# Minibinder variants against a Streptomyces MCpol domain-containing protein

Target sequence: MEFAYFDGDDIGGPLELLLLEERVSDACNYSKLVSAAMGKLISDLSASRGVDVLFSGGDDLLAAWRQGRVDVGEIEAMRRRFTGLCGRTISVGVGSSASEALGNLRKAKLSGKDRVMATMVVCE

Starting binder: MKVVEFPEKLYDPVMEIVLRIIARDPKSKVRIQIIMADGRVRLRLSALSDEGERFLRRLYRALKEKVRRLQ

All structures and outcomes here are computed predictions, untested by experiment.

## Helix 1 and the face around target Val72

Benchmarked against the starting design, the first incumbent, the Y11K variant ranks lower for predicted binding. In the binder's helix 1, Tyr11 rests against target Val72 and Gly73. Lysine keeps the Gly73 contact and forms a salt bridge with target Asp71, but both it and binder Ile34 lose Val72. An exposed ion pair may be poor compensation for nonpolar contact.

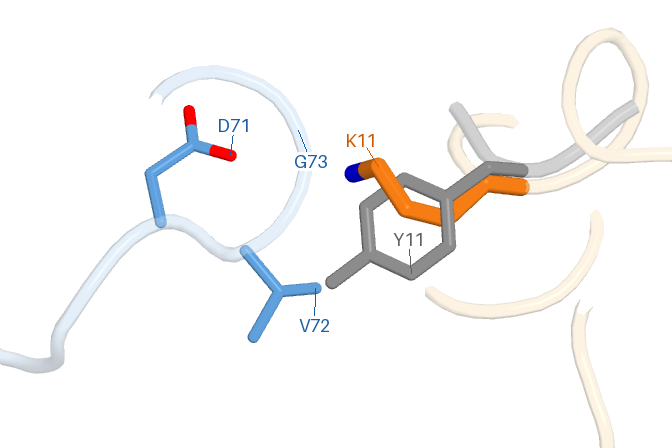
Y11K beside target Asp71, Val72 and Gly73, with the old side chain gray, the new one orange and target residues blue. Here and below, any dashes link polar atoms that lie close in one sampled model; the discussion ignores those that don't recur across predictions.

Judged against the incumbent, M36I confers essentially no change in predicted binding. On binder strand 2, isoleucine retains methionine's contacts with target Val72 and Glu76 and its backbone hydrogen bond to Val116, though not the side-chain contact there. Either nonpolar residue seems acceptable.

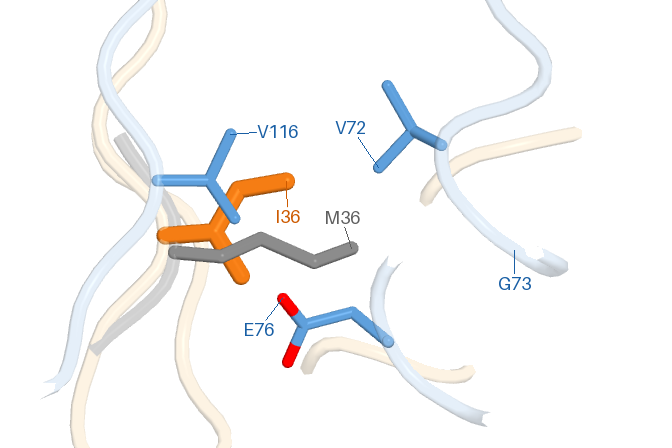
M36I with target Val72, Gly73, Glu76 and Val116.

Pairing L10D with M36I leaves the modelled complex about as stable as the incumbent's. Ile36 behaves as before, and binder position 10 makes no lasting target contact as leucine or aspartate, which may explain why the charge is tolerated.

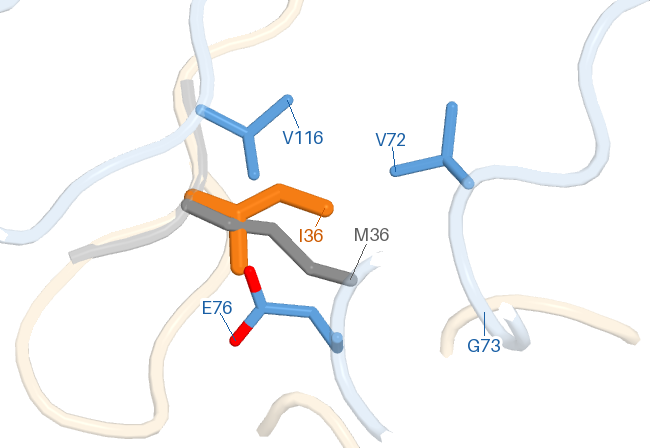
M36I among target Val72, Gly73, Glu76 and Val116.

The variant combining Y11G, I34Q and L48M ranks far lower for predicted binding. Glycine gives up the binder's contacts at position 11, while Gln34 keeps its backbone bond to target Ala118 but sets a polar amide against Val72. Either could be costly, and Met48's closer contact with target Val121 does not rescue the combination.

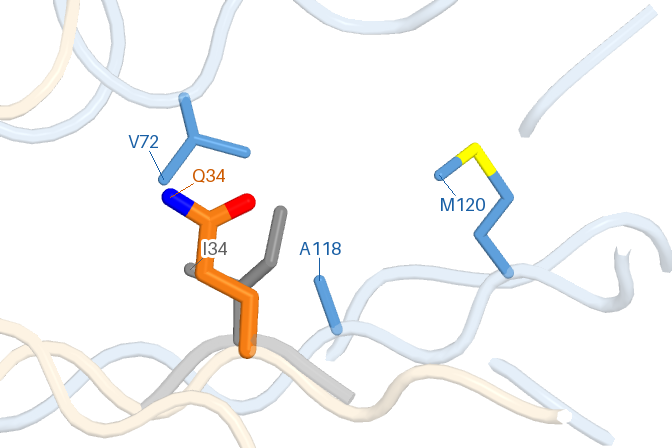
I34Q with target Val72, Ala118 and Met120.

Y11V confers improved predicted binding and becomes the incumbent. Valine only grazes target Val72 and Gly73, and binder Ile34 trades its contact with Val72 for one with Ala118. Since lysine fared worse here, a compact, uncharged side chain may help the strand settle, although the contacts alone do not establish this.

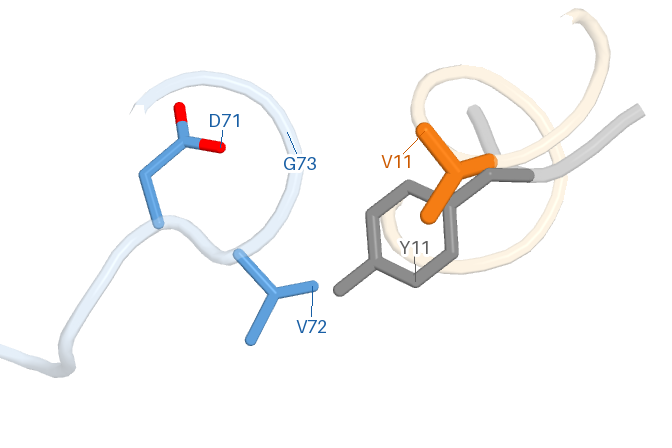
Y11V beside target Asp71, Val72 and Gly73.

Together, E8N, D12T and I35W destabilize the modelled complex. Binder Asn8 hydrogen-bonds to target Glu76 but forfeits glutamate's salt bridge with Arg80. Thr12 removes a like-charge pairing with target Asp71, and Trp35 lies against target Met117 as isoleucine did. The lost bridge is a plausible cause, but no swap is isolated.

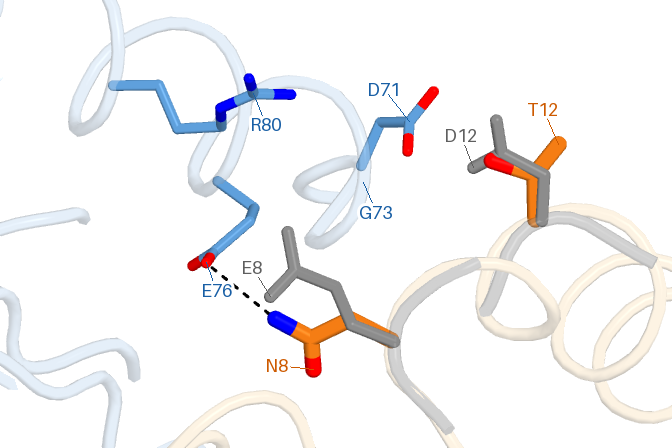
E8N and D12T with target Asp71, Gly73, Glu76 and Arg80.

## Strand 2 and the paired target strand

Against the incumbent, the variant with V30P and R31L ranks lower for predicted binding. Binder Val30 shares a backbone hydrogen bond with target Val122. Proline, which lacks an amide hydrogen, touches that residue without bonding to it. Leu31 also loses most of arginine's contact with target Thr119, so both swaps may loosen the pairing.

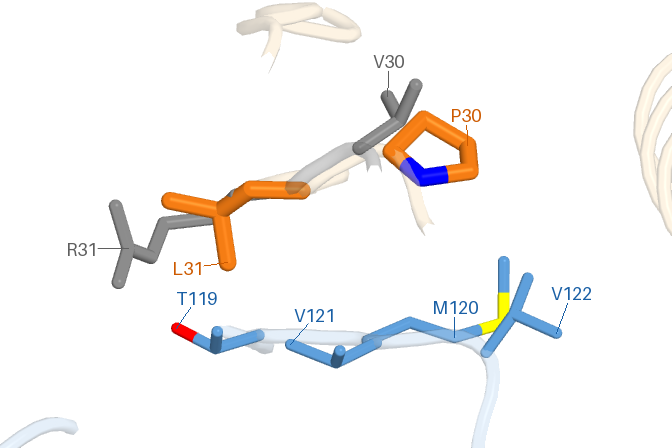
V30P and R31L opposite target Thr119, Met120, Val121 and Val122.

I35V confers no appreciable change in predicted binding. The binder's valine still meets target Met117, suggesting that isoleucine's extra carbon contributes little.

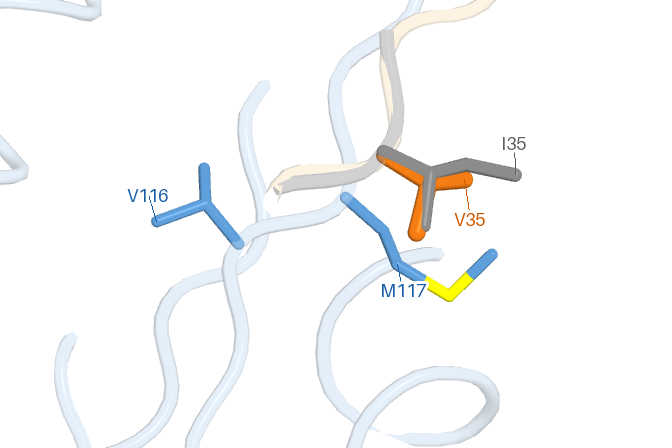
I35V with target Val116 and Met117.

Combining E8D, I32L and Q33D leaves the predicted stability of the complex roughly unchanged. On the binder, Asp8 keeps the salt bridge to target Arg80, and Asp33 gains a hydrogen bond to target Thr119. Leu32 holds its backbone bond to target Met120 but loses the side-chain contact, so gains and losses may cancel.

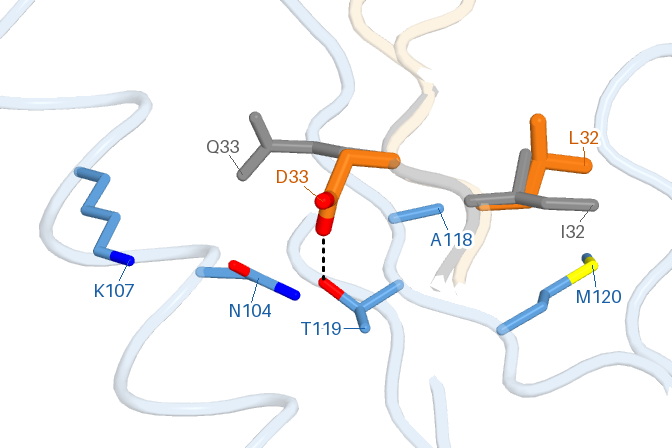
I32L and Q33D with target Asn104, Lys107, Ala118, Thr119 and Met120.

The variant carrying D12S, K27L and I34L ranks below the incumbent for predicted binding. Binder Ser12 removes the like charge near target Asp71, position 27 stays without a lasting contact, and Leu34 reaches target Val72 as well as Ala118. These contacts do not explain the decline.

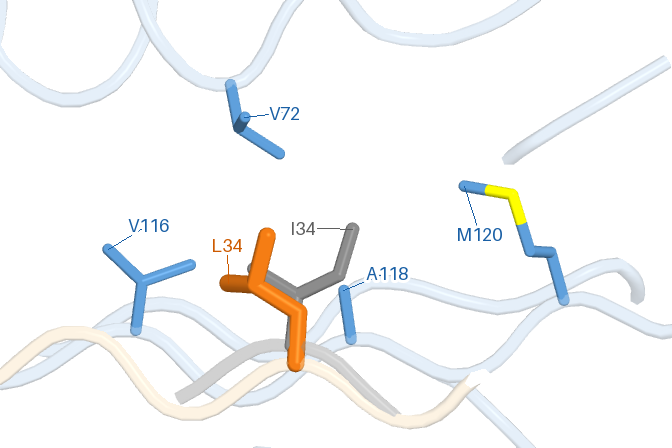
I34L with target Val72, Val116, Ala118 and Met120.

D25Y, I34Y and L48I jointly diminish predicted binding. Binder Tyr34 spreads across target Val72, Ala118 and Met120, while the loop swaps at 25 and 48 make little or no contact. Touching more of the target is evidently not enough, and the ring may be too bulky for this site.

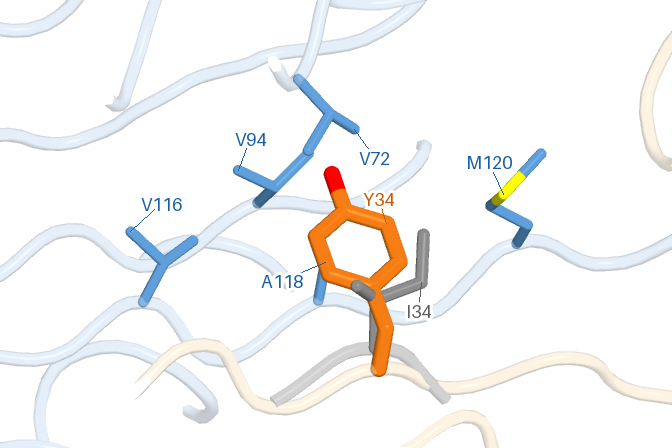
I34Y among target Val72, Val94, Val116, Ala118 and Met120.

I32L with I34M greatly destabilizes the modelled complex. Both binder residues keep their backbone bonds, but Leu32 shifts its side-chain contact from target Met120 to Val122, and Met34 from Ala118 to Val72. Isoleucine branches at its β-carbon and favors strand geometry, so losing it at both positions may weaken the strand's shape and fit.

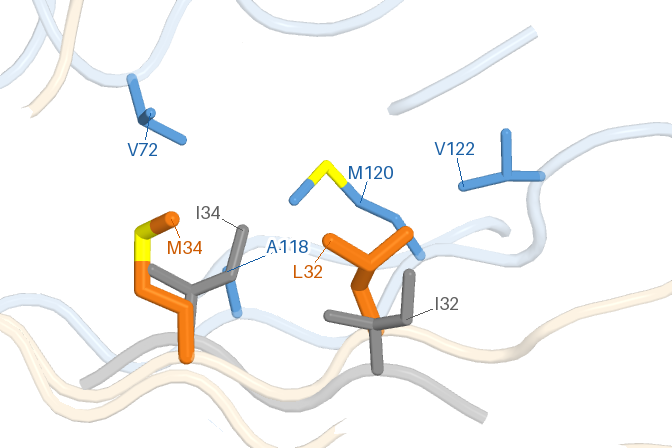
I34M and I32L with target Val72, Ala118, Met120 and Val122.

## Strand 2 and its flanking contacts

The variant with D25E, I35V and M36I ranks higher for predicted binding and becomes the incumbent. Binder Glu25 only brushes target Val122, as aspartate did, while Val35 and Ile36 preserve their predecessors' contacts. Both strand swaps were neutral singly, and D25E is never tried alone. Added β-branching might help, but the contacts do not reveal the source of the gain.

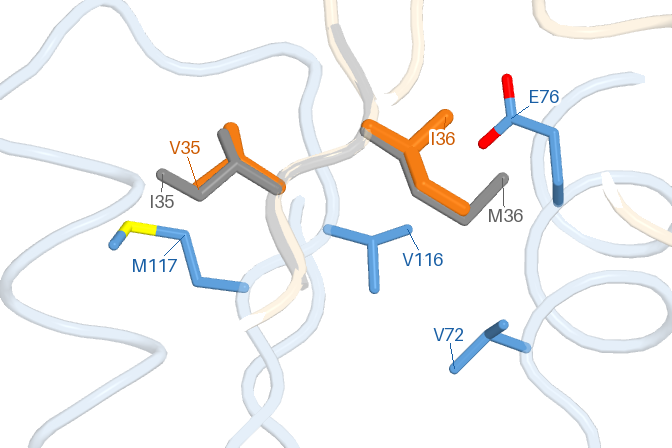
M36I and I35V with target Val72, Glu76, Val116 and Met117.

E8D with Q33D confers improved predicted binding, and both swaps are carried forward. The shorter Asp8 keeps the bridge to target Arg80 and no longer presses against the like-charged Glu76, though it remains nearby. Asp33 hydrogen-bonds to target Thr119, and binder Lys29 gains a backbone bond to Val122. The pair was neutral alongside I32L, hinting that leucine masked a benefit, although the background also differed.

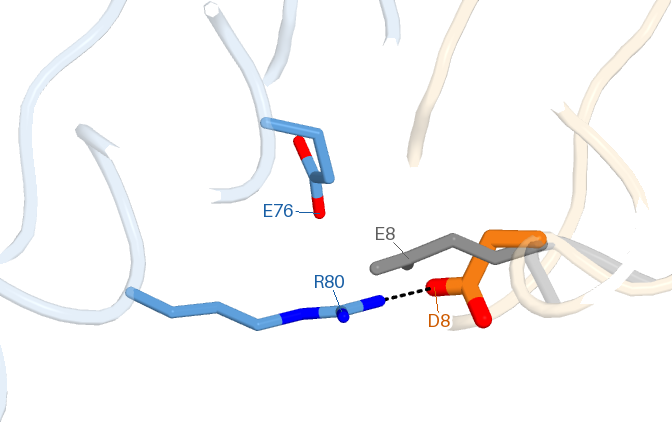
E8D with target Glu76 and Arg80.

L10D with I32L destabilizes the modelled complex relative to the new incumbent. Binder Asp10 again stays clear of the target, and Leu32 keeps its backbone bond to Met120. Elsewhere, binder Ile22, Lys27 and Lys29 lose their respective contacts with target Arg69, Glu124 and Val122. Because L10D was tolerated earlier, I32L is the likelier cause.

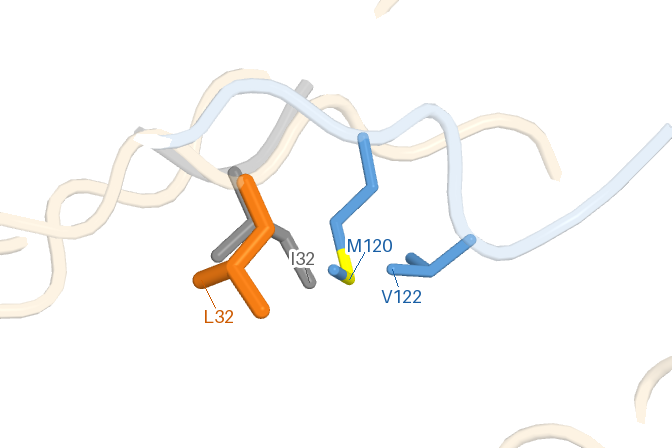
I32L with target Met120 and Val122.

The variant combining I22F, P26Y and I32W ranks far lower for predicted binding. Binder Phe22 keeps target Val122 but loses Arg69, Tyr26 merely skims Cys123, and Trp32 leans on Met120. The contacts of binder Lys27 and Lys29 again disappear, suggesting that the added aromatic bulk displaces this end of the strand.

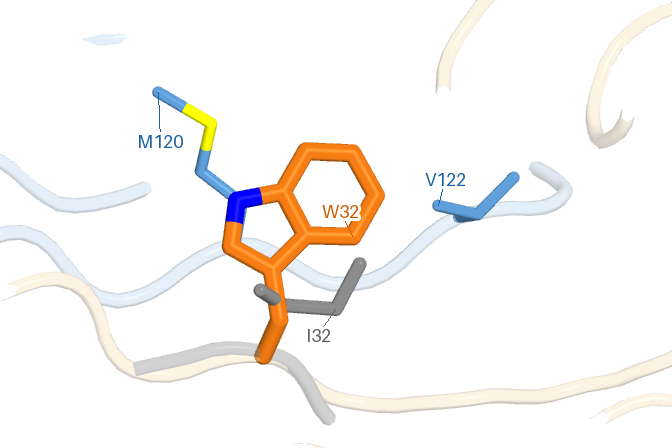
I32W with target Met120 and Val122.

## The interface as a whole

The best design carries E8D, Y11V, D25E, Q33D, I35V and M36I. Its predicted binding is far better than that of the starting design, and its interface is modelled with confidence.

Final binder: MKVVEFPDKLVDPVMEIVLRIIAREPKSKVRIDIVIADGRVRLRLSALSDEGERFLRRLYRALKEKVRRLQ

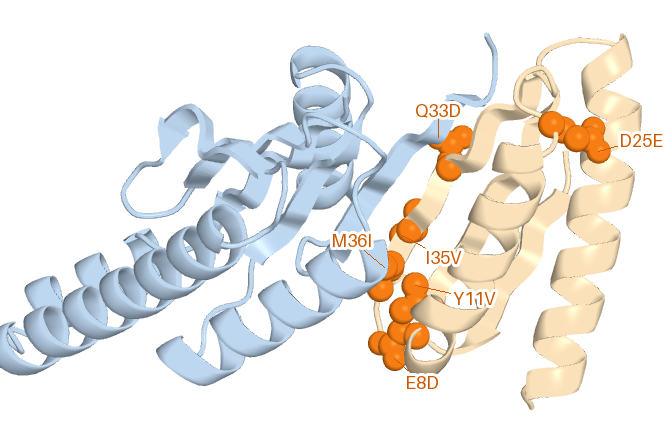
The final complex, with the target pale blue, the binder pale orange and side chains that differ from the start as orange spheres.

The predictions favor a binder strand that pairs with the target from Val116 to Val122, through backbone bonds at binder positions 29, 30, 32, 34 and 36. They favor isoleucine at 32 and 34, with modest nonpolar side chains at 35, against target Met117, and at 36, against target Val72 and Val116. In helix 1, valine suits position 11 beside target Gly73, while Met15 and Ile22 cover target Val72 and Val122. Around this core, the preferred design places aspartates at 8, 33 and 38, facing target Arg80, Thr119 and Arg115 respectively.

The predictions disfavor lysine at binder position 11. Less certainly, because these swaps came in groups, they argue against glycine at 11, proline at 30, replacing Ile32 or Ile34, losing the acid at 8, and adding aromatic bulk near the start of strand 2.